Q: What part of the target does this nanobody cover?

A: The target is a bacterial gluconokinase. The nanobody lies across an alanine-rich helix, the end of another helix and the glycine-rich loop that follows it. All structures and binding effects here are predictions, however plausible, and none is a measurement.

Q: The target sequence is: MGVCGSGKTTIGRLLAKRLEWAFLEADTFHLSEARRRMAQGKPLDEADRGPWIGRIAEALAAQVARREDTVLACSALRAIHRDRLARVAGGGWHVVHLSGAPELIAERLRERRDHYAGPELLESQLATLESPKDAQNLSIDQSPEALVESIASWLDEESSPT

The starting binder, numbered sequentially rather than by an antibody scheme, is: QVQLQESGGGLVQPGGSLRLSCAASGSTSNIHLMGWYRQAPGKQREQVATIFSFGLAVYADSVKGRFTISRDNAKNTVYLQMNSLKPEDTAVYYCNALRRLPGGFFPESWGQGTQVTVSS

The two are predicted to dock like this:
């Protein structure tokens, strides 16, 4: 998880490849109208977020029912939304929070051309963010490869039998 | 350990209906989900319908609109109503339960299976 520009899609895709897991991109579950509003720099409201999280929860439930290990790239800024997704997962739910200085994130957003969430959303997302309690927190100042290996090592430790 | 007992299989003509039942017994606390898988001869076992303890149902695309899963939490029993049956629905249907245990354990339990045959 993380705010827009934190690299959650890039890291999530690399992690899924590294682990040979399925990959879900939460942004694909937005309605076209919500995507257009975000591309104009308008933040999502709760009337948009609730149904969006519901569609992600259904996609995640399908993966659980198939026993498919999955990486989910999702901002998931509010604790209530994370709790809803965790309930579907049932167990083996792990949260990675990608974070960095707001200035670094804003710079990365200005350099991106093909992402529909723009830098105008960053301020709103930072204001909405409820920091996760039981997450691996990782700074985005690291290379993508270093981030992916840190996550993979953490997941191995969490799954070690005793 | 959870024991699962399936019932309701049989022979039916195309377009017909069957209702499967699966009763769970034993250590049934902490059941996270229950559901139905099927295996046709020479094929891998595939998910058919799953229902979570909180009521969310998930269906394979091939059965959406024809099959309905439901549950009775008081009896730890799930039902699969199968309508508009097709020859390709012919398989052994297995009940499955997934529990949540402390320490991150998610043991699965499987029934012995019940045969469903759809033939003209």
């Amino acid at each position: 998880m993380g705010v827009c520009g934190s690299g959650k899609t890039t890291i999530g895709r690399l992690l899924a490849k590294r682990l040979e897991w399925a990959f879900l991109e939460a942004d694909t579950f937005h309605l076209s109208e919500a995507r257009r509003r975000m591309a104009q720099g308008k933040p999502l409201d709760e009337a948009d977020r609730g149904p969006w999280i519901g569609r992600i929860a259904e996609a995640l439930a399908a993966q659980v029912a198939r026993r498919e290990d999955t990486v989910l790239a999702c901002s998931a800024l509010r604790a209530i939304h994370r709790d809803r997704l965790a309930r579907v997962a049932g167990g083996g739910w792990h949260v990675v929070h990608l974070s960095g200085a707001p200035e670094l994130i804003a710079e990365r957003l200005r350099e991106r051309r093909d992402h529909y969430a723009g830098p105008e959303l960053l301020e709103s997302q930072l204001a909405t963010l409820e920091s996760p309690k039981d997450a691996q927190n990782l700074s985005i100042d690291q290379s993508p490869e270093a981030l992916v290996e840190s996550i993979a090592s953490w997941l191995d430790e969490e799954s070690s039998p005793t | 350990q959870v024991q699962l007992q399936e019932s309701g299989g049989g022979l039916v003509q195309p377009g017909g209906s069957l209702r499967l039942s699966c009763a769970a017994s034993g250590s049934t606390s902490n059941i996270h989900l229950m559901g139905w898988y099927r295996q046709a001869p020479g094929k891998q076992r595939e998910q058919v319908a799953t229902i979570f303890s909180f009521g969310l149902a998930v269906y394979a695309d091939s059965v959406k609109g024809r099959f309905t899963i439901s549950r009775d939490n008081a009896k730890n029993t799930v039902y699969l109503q199968m309508n508009s049956l097709k020859p390709e629905d012919t398989a052994v249907y297995y009940c499955n339960a997934l529990r949540r245990l402390p320490g991150g354990f998610f043991p699965e339990s499987w029934g012995q299976g019940t045969q469903v045959t759809v033939s003209s």

How do they meet?

A: In the binder's CDR2, T50, F52 and V58 cover the target's A61, A62, V64 and A65, while F54 rests on R87 and V88. Binder H32 hydrogen-bonds to the target's V88 backbone, and R100 and F106 in CDR3 lie against the glycine loop. Target R67 forms hydrogen bonds with binder Y37 and N96, and a salt bridge with E108.

Q: Does F52W/L98S in the binder weaken the interaction?

A: Yes, it is predicted to. Binder F52 sits against target A61 and V64, and L98 grazes R67. The variant has no reliable pose, so neither edit can be singled out.

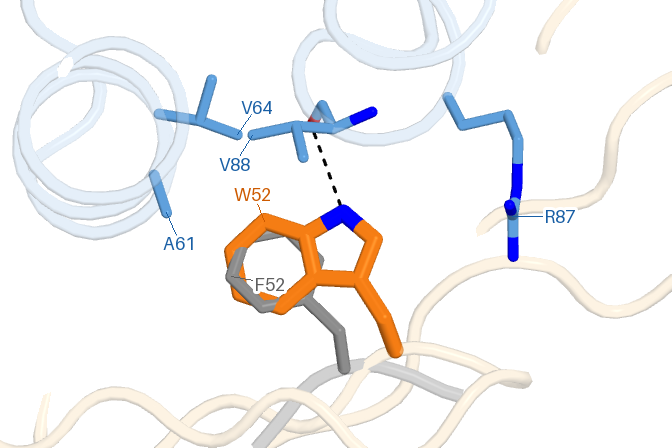
F52W near target A61, V64, R87 and V88, with the old side chain gray, the new one orange and target residues blue. Each close-up shows one of several predicted models, with close polar atoms joined by dashes; the discussion ignores those that don't recur across predictions.

Q: What would you anticipate from T50Y/L98D?

A: A large predicted decline. Binder T50 rests on target A65, where tyrosine may be too bulky, and aspartate puts a charge in place of leucine beside R67. Without a dependable pose, the cause stays uncertain.

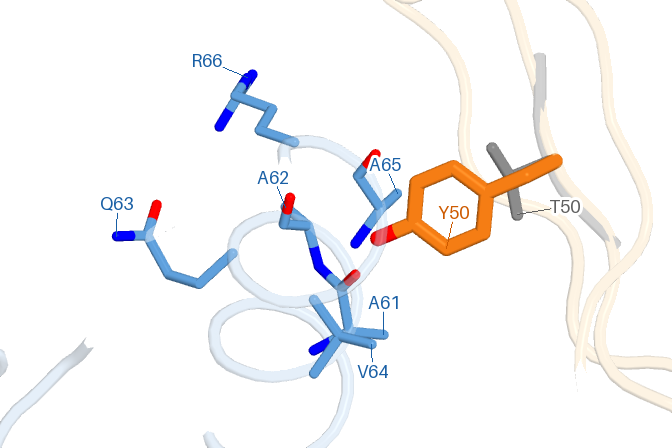
T50Y laid onto the earlier pose, near target A61 through R66.

Q: Does F52Y/N96S improve or worsen binding?

A: Neither; the prediction looks neutral. Binder Y52 keeps target A61, trades V64 for V88 and hydrogen-bonds to the V88 backbone, while H32 switches to the R87 backbone. The shorter S96 loses the hydrogen bond to R67. Gains and losses may cancel.

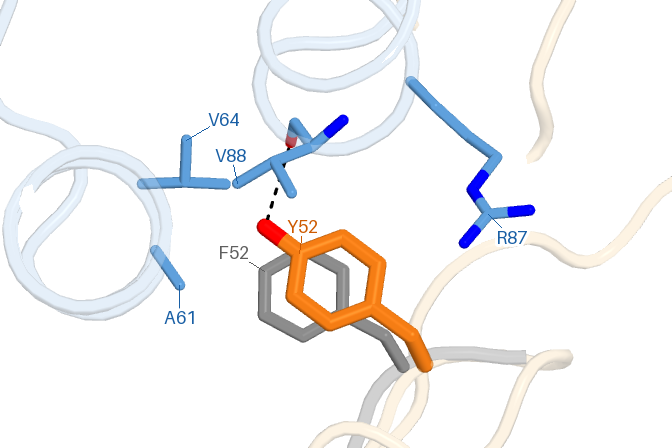
F52Y with target A61, V64, R87 and V88.

Q: How does L98I/E108R compare with the best design so far?

A: It probably underperforms by a wide margin, and no convincing pose emerges. Arginine replaces the binder's salt-bridge partner for target R67 with a like charge. Repulsion is plausible, though L98I changes a neighbor of R67 too.

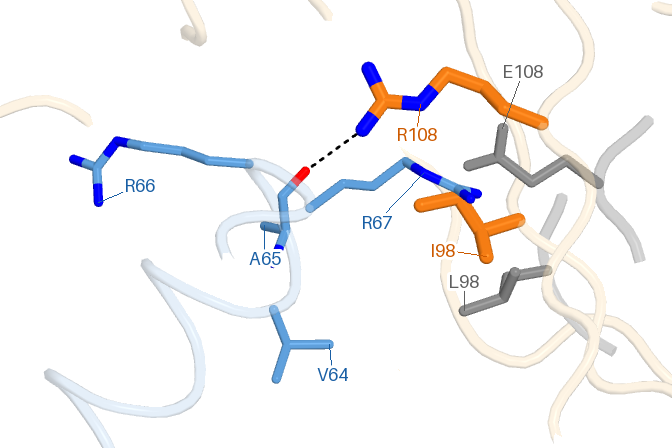
L98I/E108R beside target V64, A65, R66 and R67.

Q: Does L56I/V58M weaken the interaction?

A: Yes, in the prediction. Binder L56 skims target E58 and A61, while V58 fits against A61, A62 and A65. Methionine may be too long for that flat patch, but the variant's placement is too uncertain to tell.

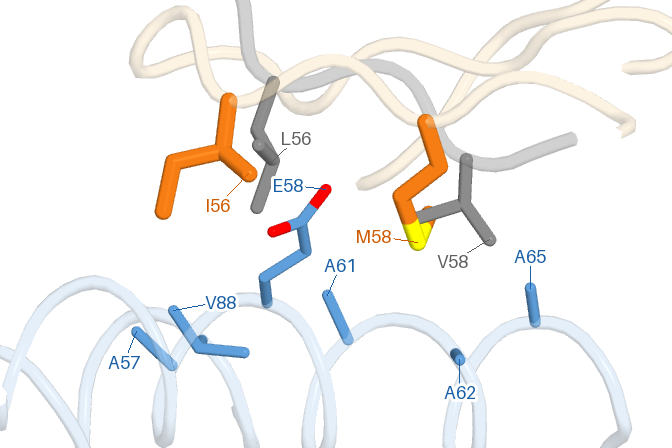
L56I/V58M near target E58, A61, A62 and A65.

Q: What would you expect from L33Y/L56E?

A: A steep decline in predicted binding, with no trustworthy pose. Binder L33 only brushes target V64 and R67. Tyrosine could crowd them, and glutamate at 56 could repel target E58.

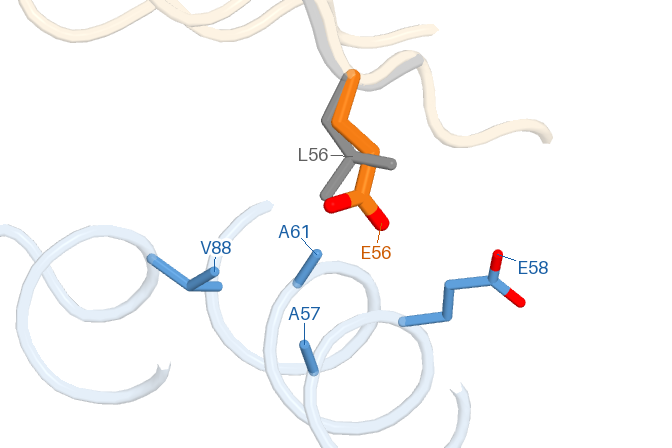
L56E laid onto the earlier pose, near target A57, E58, A61 and V88.

Q: Is L33A alone better or worse?

A: Neither; it is computed to be about neutral. Alanine gives up the faint contacts with target V64 and R67, suggesting the leucine adds little. Binder L56 settles onto E58, while V58 leaves A65.

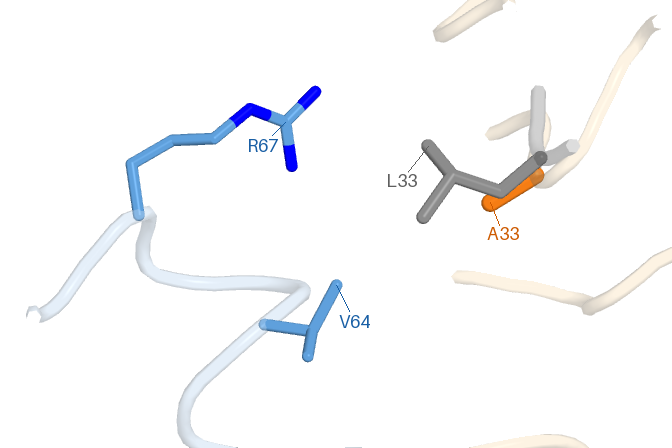
L33A with target V64 and R67.

Q: How does F52W fare by itself?

A: It probably falls far short of the best design so far. Phenylalanine's fit against target A61 and V64 gives way to an unresolved pose. Since tyrosine is tolerated alongside N96S, the larger double ring is the likely problem.

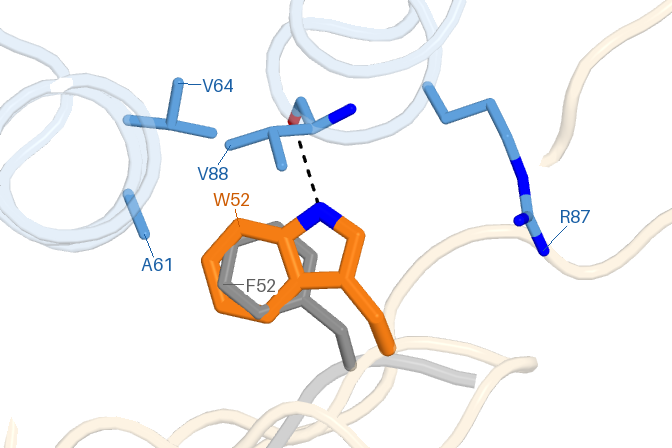
F52W beside target A61, V64, R87 and V88.

Q: Does L33A/F106L weaken the interaction?

A: No, the modelled interaction tightens, and both edits carry forward. Binder A33 makes no lasting contact, and L106 touches target G91 where phenylalanine covered G90 and G91. L33A alone is neutral, which points to F106L, at least in this pairing. Leucine may suit the loop's shape, but the contacts show no gain.

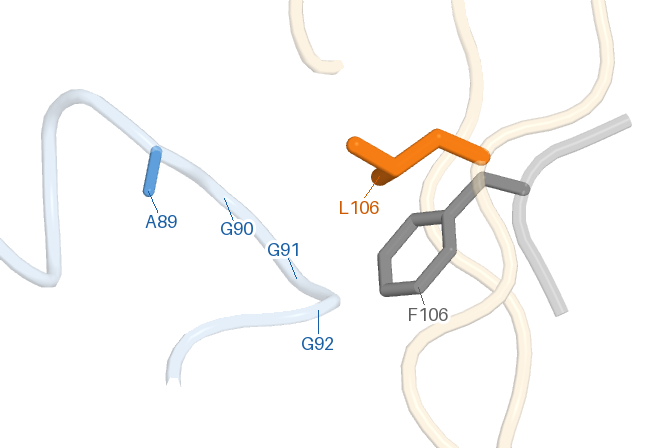
F106L against target A89, G90, G91 and G92.

Q: What do you anticipate from F54G?

A: A large predicted decline. Glycine removes the ring resting on target V88, the binder shifts, and its R100 and E108 lose packing against G90 and R67. The ring seems to be a hydrophobic anchor.

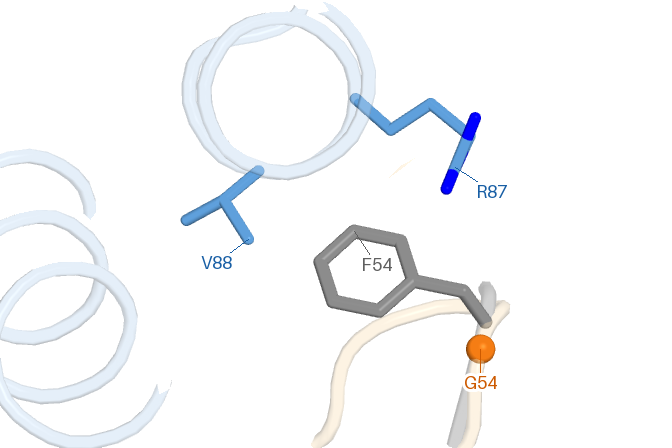
F54G near target R87 and V88.

Q: Does P107A help or hurt binding?

A: It is predicted to help, and joins the best design so far. Neither residue at this CDR3 position holds a contact with the target. However, binder Q47 gains target R66, V58 regains A65, and L106 takes over G90 from R100. Removing proline's backbone constraint may let the loop settle.

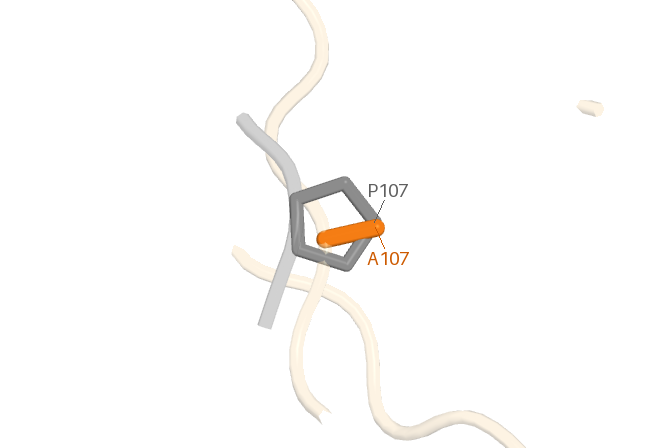
P107A, with no target residue close enough to draw.

Q: How does F105Y compare?

A: It probably matches the best design so far. Binder F105 grazes target E158, and tyrosine also brushes S159 and S160, but its hydroxyl finds no hydrogen-bond partner.

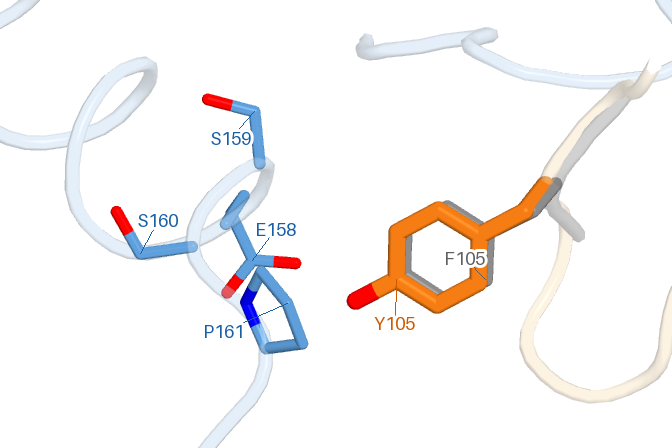
F105Y near target E158, S159, S160 and P161.

Q: Does G104R weaken the interaction?

A: No, predicted binding is essentially unaffected. Binder residue 104 keeps its backbone hydrogen bond with target G92, and R100 returns to G90. The new side chain makes no steady contact of its own.

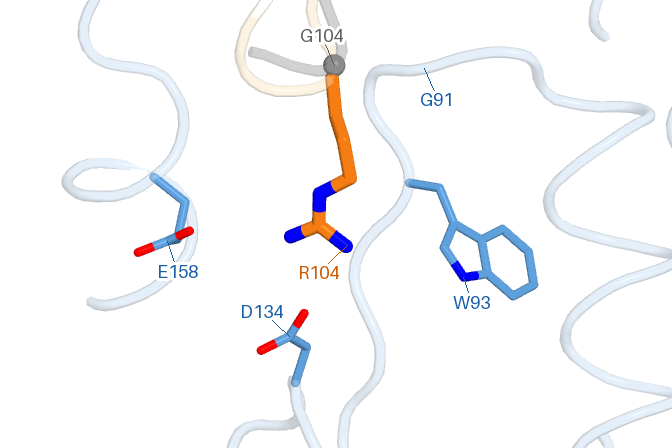
G104R with target G91, W93, D134 and E158.

Q: What would Y59G do?

A: The prediction is a decline. Binder position 59 has no stable target contact either way, but neighboring V58 loses target A65. The tyrosine may support CDR2, which glycine would loosen.

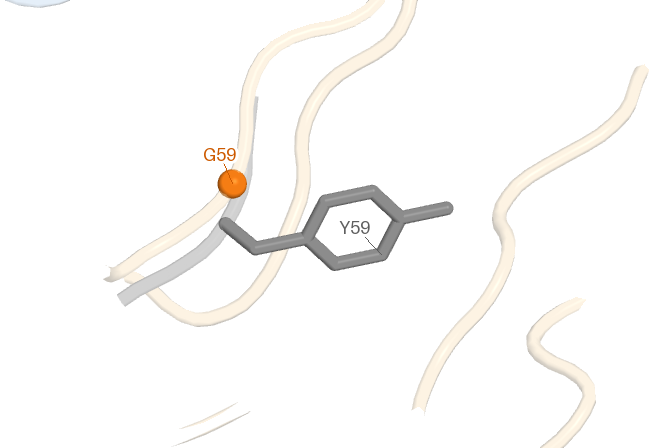
Y59G, with no target residue near enough to show.

Q: Does H32Y/E108D improve or worsen binding?

A: It worsens computed binding greatly. Binder Y32 keeps the hydrogen bond to the target's V88 backbone and adds bonds to R87 and G90. D108 retains the R67 salt bridge but not the packing. Meanwhile, binder V58 loses A65 and L106 loses G91. The new hydrogen bonds may cost shape fit, though neither edit is isolated.

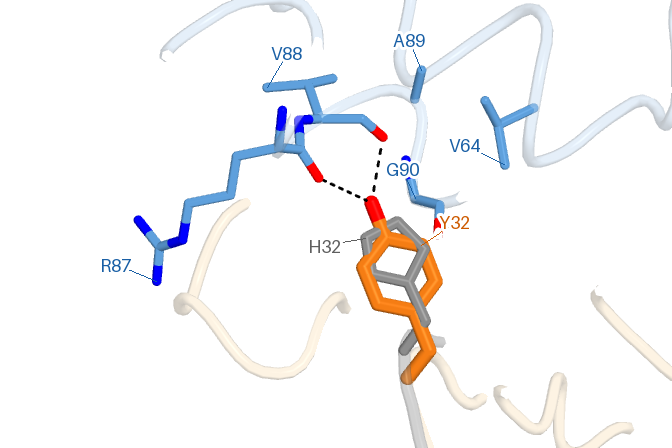
H32Y with target V64, R87, V88, A89 and G90.

Q: How does L106Y/E108Y measure up?

A: It probably does far worse than the best design so far, and has no credible pose. Tyrosines replace both the leucine on target G90 and G91 and the acid paired with R67. Added bulk and lost charge could each matter.

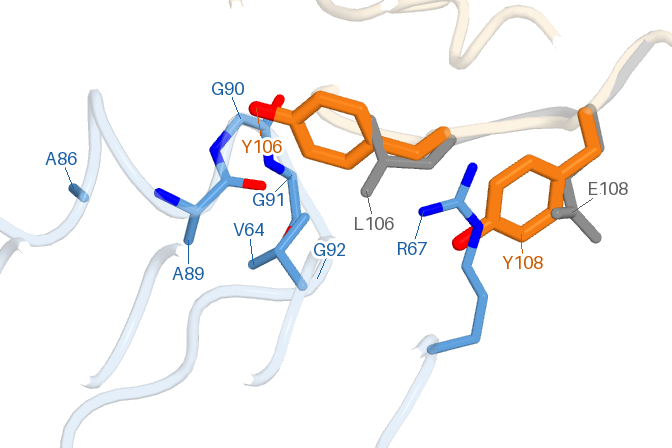
L106Y/E108Y laid onto the earlier pose, near target R67 and G90 through G92.

Q: Does G104N/E108D weaken the interaction?

A: No, it is predicted to tighten, and both edits are kept. Binder N104 preserves the backbone bond with target G92, packs against G91 and G92, and adds hydrogen bonds to the G92 and W93 backbone. D108 still pairs with R67, and F105 reaches S159. A short amide suits exposed backbone, though the credit cannot be divided. This result also casts suspicion on H32Y in the earlier pairing with E108D.

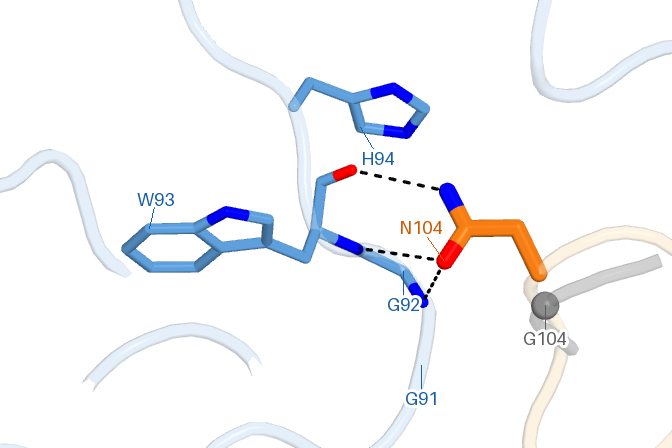
G104N with target G91, G92, W93 and H94.

Q: Which design is best overall?

A: The one carrying L33A/G104N/F106L/P107A/E108D. It is predicted to bind far better than the start, with moderate confidence in its interface.

Its sequence is: QVQLQESGGGLVQPGGSLRLSCAASGSTSNIHAMGWYRQAPGKQREQVATIFSFGLAVYADSVKGRFTISRDNAKNTVYLQMNSLKPEDTAVYYCNALRRLPGNFLADSWGQGTQVTVSS

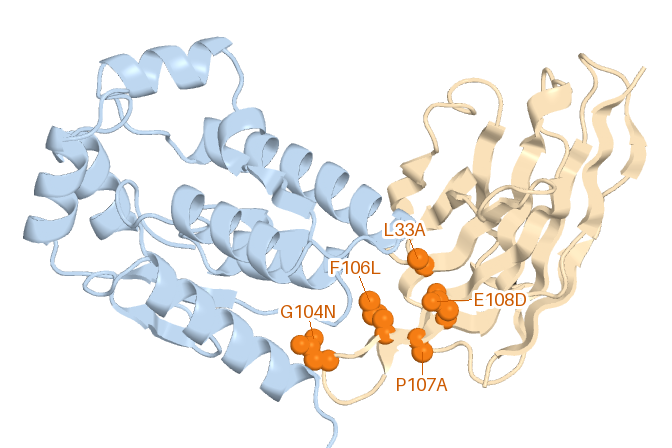
The final complex, with the target pale blue, the binder pale orange and changed side chains as orange spheres.

Q: What does this target want from a binder?

A: The predictions favor close hydrophobic cover of the target's A61 to A65 patch by binder T50, F52 and V58, with the F54 ring on V88. They favor an acid at binder 108 facing target R67, supported by Y37 and N96. Along the target's V88 to W93 stretch, they favor backbone hydrogen bonds from binder H32 and N104, leucine at 106 and alanine behind it at 107.

They disfavor tryptophan at binder 52 and glycine at 54 or 59. Less certainly, since the evidence comes from paired edits, they also disfavor losing the acid at 108 or placing tyrosine at 32, 33, 50 or 106.